The target was an RNA polymerase sigma-70 region 4 domain-containing protein from a Nitrospirota bacterium.

Target sequence: MEEYKVFSEEEEEIYDREIYILMGKIKDGMHIDEACREISTDDPEMKQIIEDDILKIIIANLHYQQGMSLEDVAKELDIELQRVKETQKIMLEDVMHTLNEEGINGSSSGMTH

Starting minibinder sequence: MSIVFFFFRFLKRYVKKPGPEPNPKVGELFLEFLEKRGVSPEILAKVREALKELENSSPFVIIDEALSVLFKSDSQ

Structure prediction before any mutation:
Amino acid sequence: MEEYKVFSEEEEEIYDREIYILMGKIKDGMHIDEACREISTDDPEMKQIIEDDILKIIIANLHYQQGMSLEDVAKELDIELQRVKETQKIMLEDVMHTLNEEGINGSSSGMTH
Amino acid sequence: MSIVFFFFRFLKRYVKKPGPEPNPKVGELFLEFLEKRGVSPEILAKVREALKELENSSPFVIIDEALSVLFKSDSQ
């Protein structure tokens, strides 16, 4: 199994479209879990990635960009605070993994022994 | 396109990976990551300035602050 997903051009289009639709539904007042049940792609891996990313993106918009507390993000979305905190932790870990990979790739160690 | 969506296009989406080992050079790597992807010198300068005060902070505290500065820069 791959450690991370590499999107095809078609998969990038699906991701962008589905995220855009989800953000609109949630902004219009649909609960995040209800919106995620309406994701139209049949690819279970893509659906899982989109579901995992949507809350991260909302945290980026509301908490990081607008300064809303994590508690208020949870209230706004009507979800458990612990879920928001766990998602933030995963987001920070994703960034650390990405940055660590960037540092390793800077050495171009493509030879595996 | 918003800077949030721009950032998420380059973030690797790890599946079934244990928590990462903290990297003490994360601030330098973050700035390099952004620079390679064409983030403006103005935004890079804001992130760099904010991270100066966090030189001795944990790597995740550094990432947390860097994301805050980066994502707030969209109003510019």

All structures and effects on binding described here were computed, not measured.

If P to N at position 20 and F to Y at position 33 were made together, binding would probably be compromised. The binder's loop proline had rested against target E93, M96 and H97, whereas asparagine offered only a hydrogen bond to H97, and the neighbouring binder E21 lost its backbone bond to target N100. In helix 2, tyrosine kept the phenylalanine's contacts with target T98 and L99 and added E102. The lost proline packing seemed the likelier cost, although the mutations were not separated.

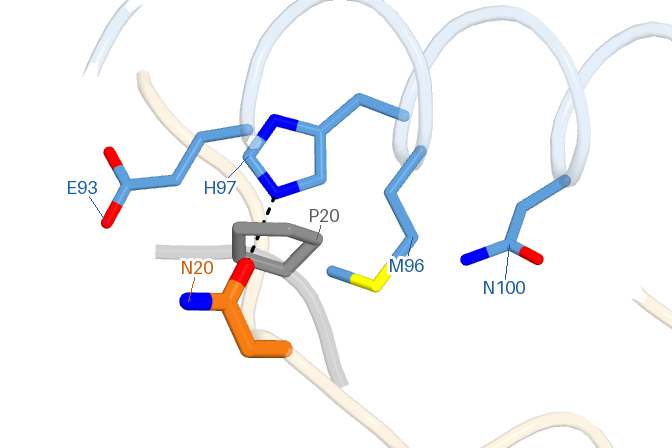
P to N at position 20, with the old side chain gray, the new one orange, and target E93, M96, H97 and N100 blue. Dashes in these pictures mark polar contacts in a single prediction; the text follows the consensus of the predictions, so the two can differ.

Predicted affinity after L to A at position 11 and F to Y at position 30 stood far below that of the parent sequence, still the starting design. The binder's loop leucine had covered target D94 and V95, while alanine only grazed D94 and T98. Tyrosine in helix 2 still met target V95 and L99, but brought a hydroxyl to a greasy surface. Either mutation could have weakened the hydrophobic seal around V95.

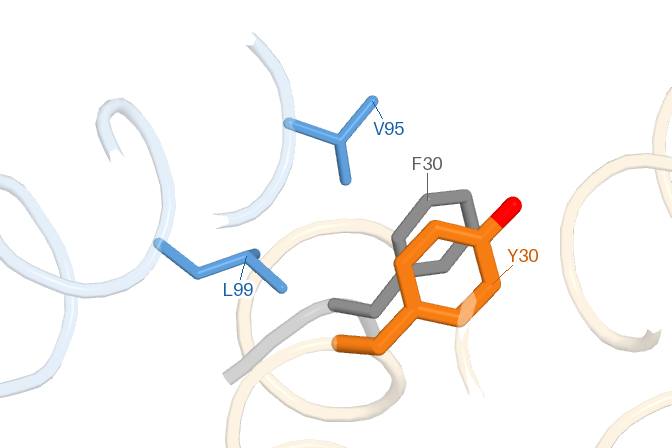
F to Y at position 30, beside target V95 and L99.

The sequence containing V to E at position 26 and F to Y at position 60 was predicted to bind about as tightly as the parent sequence. Glutamate in helix 2 lay against target M96, as valine had. Tyrosine in helix 4 preserved the ring's contacts with target L92, E93 and M96 and added a hydrogen bond to E93. That bond may have merely repaid the cost of stripping water from the new polar groups. Neither mutation was kept.

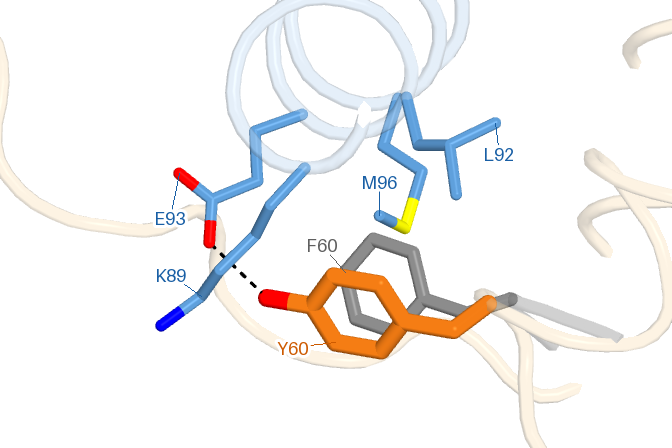
F to Y at position 60, with target K89, L92, E93 and M96.

For K to R at position 12, the predicted outcome was essentially no change in affinity, and lysine stayed. In the binder's loop, it had lain along target Y4, T98 and E101, with a backbone hydrogen bond to T98. Arginine gave these up and settled against target F7 and Y15, apparently exchanging one set of contacts for another of similar worth.

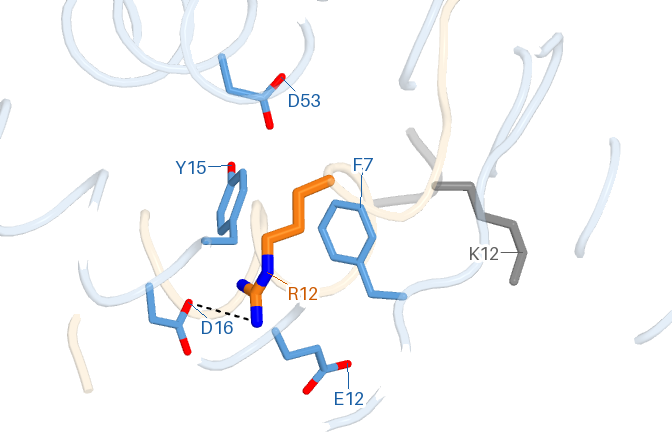
K to R at position 12, with the old binder laid onto the new pose, near target F7, E12, Y15, D16 and D53.

Modelling of G to N at position 19 placed it above the parent sequence, and this variant became the new parent. Like glycine, the loop asparagine only brushed target E93 and H97, so its own contacts did not explain the gain. Elsewhere, binder K12 formed a salt bridge with target E102, while binder L11 and V15 picked up packing against target T98 and E3, respectively. Replacing a flexible glycine may have steadied the loop.

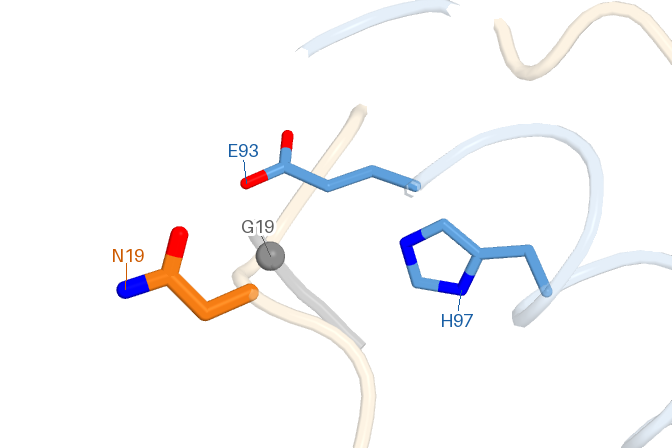
G to N at position 19, near target E93 and H97.

If K to R at position 12 were made in this new background, binding would probably be weakened. Arginine reproduced the lysine's contacts with target Y4, T98, E101 and E102 and even added a hydrogen bond to Y4, while binder V15 lost its packing against target E3. The contacts gave no clear reason for the decline. Since the same mutation had been neutral before, its effect seemed to depend on the surrounding loop.

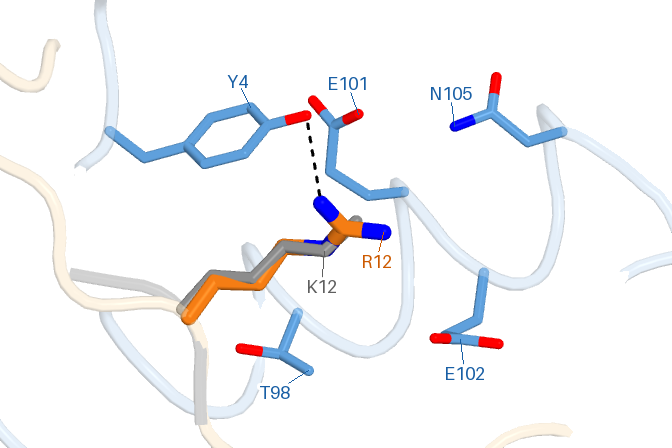
K to R at position 12, among target Y4, T98, E101, E102 and N105.

Computed affinity after F to I at position 5 fell below that of the parent sequence. The phenylalanine in binder helix 1 had leaned on target I57, which isoleucine scarcely reached. Binder Y14 also lost its hydrogen bond to the backbone of target H97. Hydrophobicity alone was evidently not enough here, probably because the shorter, branched side chain lacked the ring's reach.

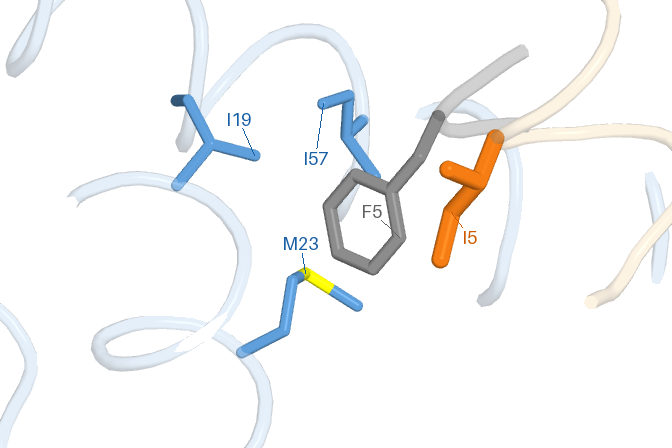
F to I at position 5, facing target I19, M23 and I57.

The variant carrying P to R at position 18 bound with much the same tightness in the prediction and was not kept. The binder's loop proline had made a backbone hydrogen bond to target H97, and arginine replaced this with salt bridges to target E93 and D94. Positive charge suited that acidic patch, but exposed salt bridges often contribute little, and the bridge from binder K12 to target E102 disappeared.

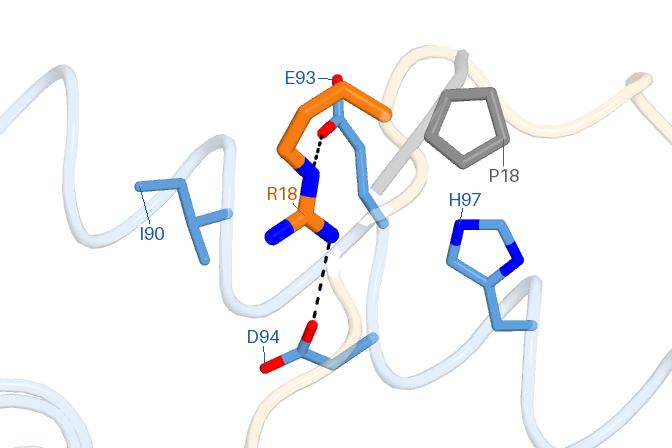
P to R at position 18, with target I90, E93, D94 and H97.

For E to P at position 21 together with S to N at position 75, the prediction was a loss of affinity. Proline in the loop retained the backbone hydrogen bond to target N100, and asparagine in helix 4 touched target Q65 as serine had. The losses lay elsewhere, between binder L11, K12 and Y14 and target D94, E102 and H97, respectively. Proline may have strained the loop, but neither mutation could be singled out.

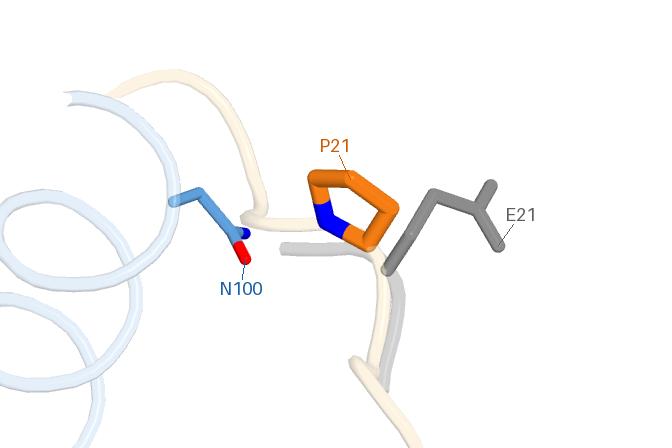
E to P at position 21, beside target N100.

Modelling put V to I at position 4 roughly level with the parent sequence, which remained unchanged. Valine in binder helix 1 had contacted target A60, and isoleucine extended to N61 and Q65 as well. There was room for the extra carbon, but pressing it against polar side chains apparently bought little.

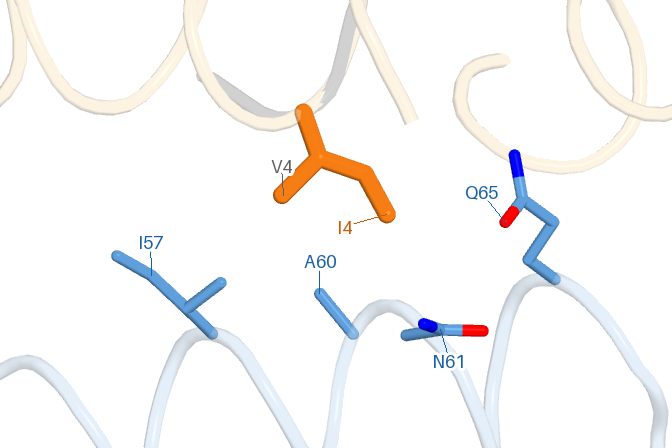
V to I at position 4, with target I57, A60, N61 and Q65.

If F to I at position 5 and K to R at position 12 were combined, binding would probably suffer. Isoleucine again fell short of firm contact with target I57. Arginine kept the backbone bond to target T98 but lost the lysine's packing and its salt bridge to E102. Each mutation had been unfavorable alone in this parent sequence, and neither rescued the other.

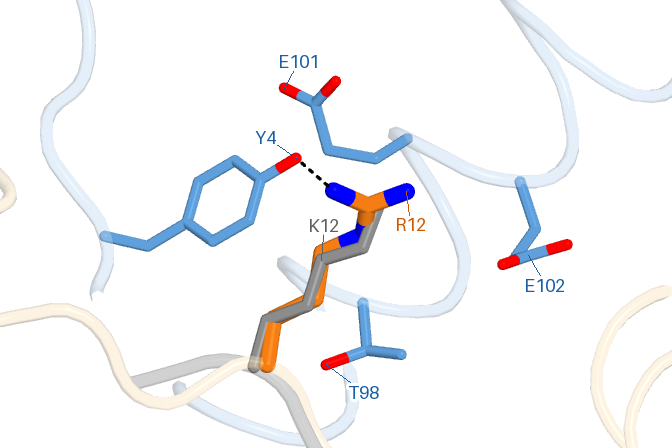
K to R at position 12, near target Y4, T98, E101 and E102.

Predicted affinity after V to P at position 15 and K to P at position 16 rose above that of the parent sequence, and both mutations were carried forward. Binder V15 had lain against target E3 and shared a backbone hydrogen bond with it, whereas proline sat against target Y4. Binder K16 had touched target M1, but its replacement had no lasting partner.

Around them, the contacts rearranged. Binder Y14 paired its backbone with target K5 and now lay against K5, E45 and I49. Binder R9 gained a salt bridge to target E12, and binder R13 reached target D94. The adjacent prolines may have stiffened the loop in a shape suited to the target's N-terminal segment, though their separate contributions were unknown.

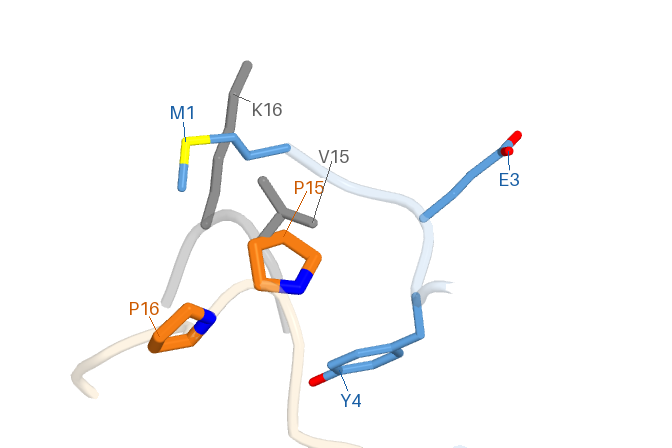
V to P at position 15 and K to P at position 16, alongside target M1, E3 and Y4.

The sequence containing L to F at position 11 was predicted to bind far more loosely than this new parent. Leucine had fitted against target D94 and V95, while phenylalanine shifted to V95 and T98. Binder F5, F8 and K12 lost their packing against target I57, M91 and T98, respectively, suggesting that the ring wedged its neighbours away. Together with the earlier alanine variant, which carried a second mutation, this pointed to a site sized for leucine.

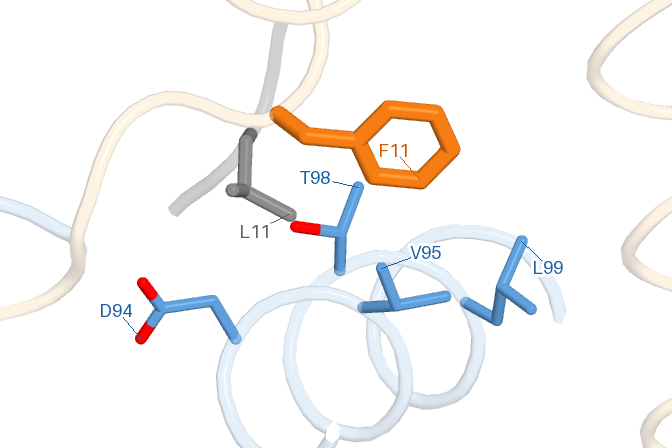
L to F at position 11, among target D94, V95, T98 and L99.

For K to L at position 36 with I to T at position 63, the predicted outcome was a large loss of affinity. The variant could not be placed reliably on the target, so its contacts were uncertain. In the parent sequence, K36 in helix 2 had formed a salt bridge with target E102, and I63 in helix 4 had nestled among target L92, V95 and M96. Removing that charge, putting a small polar residue into the hydrophobic cluster, or both could have been responsible.

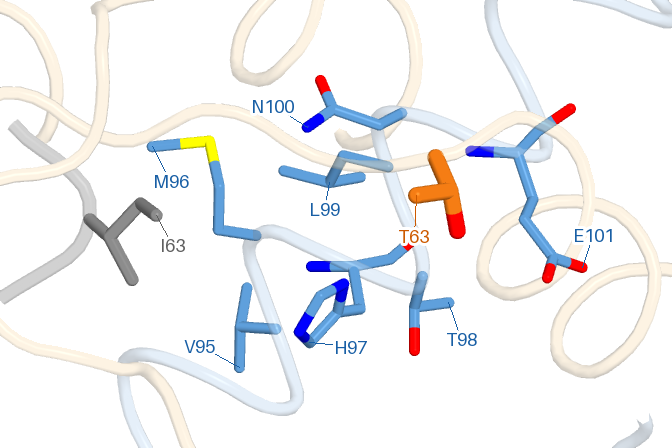
I to T at position 63, with the variant laid onto the earlier design's pose, near target V95, M96, H97 and L99.

Modelling ranked P to F at position 20 with F to E at position 30 far below the parent sequence. Phenylalanine at 20 retained target M96 and H97 but lost E93. Glutamate at 30 abandoned target V95 and hardly met L99, leaving a charge where a ring had covered hydrophobic surface. That was a plausible cause, but the loop also lost the backbone bond between binder Y14 and target K5, and the blame could not be divided.

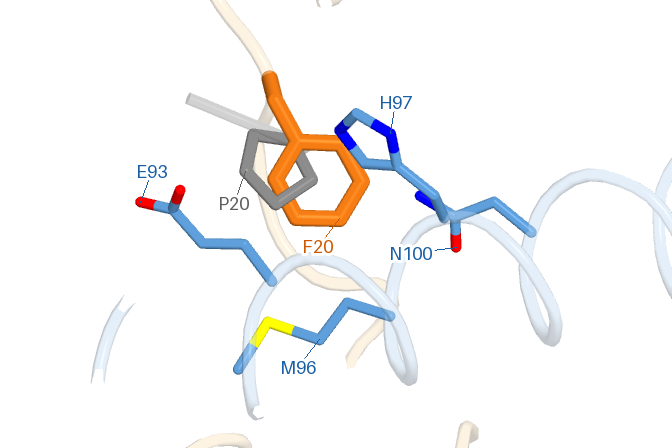
P to F at position 20, with target E93, M96, H97 and N100.

If Y to S at position 14 and P to N at position 20 were made, binding would probably be severely compromised. Serine lost the tyrosine's packing against target K5, E45 and I49, along with the backbone bond to K5, and only skimmed E3. Asparagine made just glancing contact with target M96 and N100, and binder K17 let go of target E2 and Y4. The loop seemed to have lost two anchors at once.

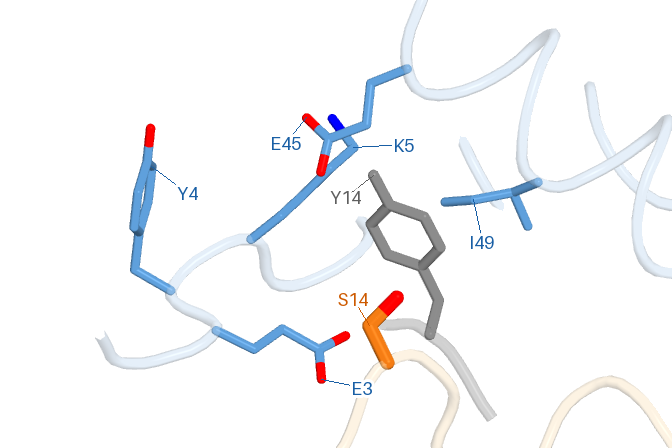
Y to S at position 14, near target E3, Y4, K5, E45 and I49.

The best design overall therefore carried G to N at position 19, V to P at position 15 and K to P at position 16. It had a confidently modelled interface and was predicted to bind far better than the starting design.

Final sequence: MSIVFFFFRFLKRYPPKPNPEPNPKVGELFLEFLEKRGVSPEILAKVREALKELENSSPFVIIDEALSVLFKSDSQ

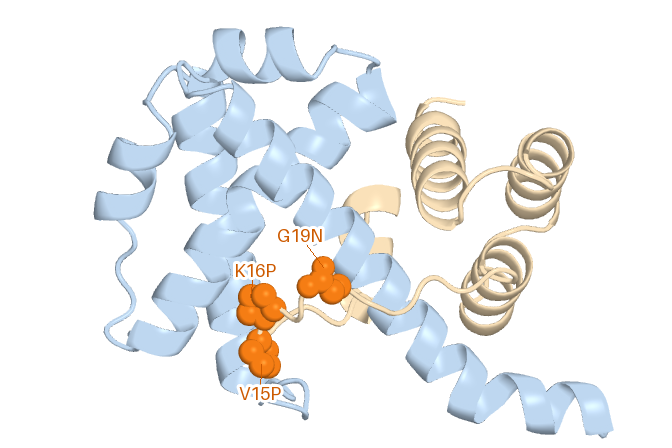
The whole final complex, with the target pale blue, the binder pale orange and the side chains that differ from the start as orange spheres.

Taken together, the predictions favored well-fitted hydrophobic cover of target L92, V95, M96 and L99, supplied by binder L11, F30, F33, F60 and I63, with binder F5 reaching target I57. Single mutations supported leucine at 11 and phenylalanine at 5, while the case for F30 and I63 rested on paired mutations. Binder R9, R13, K12, K36 and R37 complemented the target's acidic side chains, although additional salt bridges or hydrogen bonds did not by themselves raise predicted affinity.

The modelled gains came from the loop, which did best with prolines at 15 and 16 and asparagine at 19, while retaining K12, Y14 and P20. Every variant lacking P20 fared worse, though always with a second mutation present. The predictions argued against resizing L11, shortening F5 or Y14, using arginine at 12 in the improved loop, and placing polar or charged groups at 30 and 63, against the target's hydrophobic patch.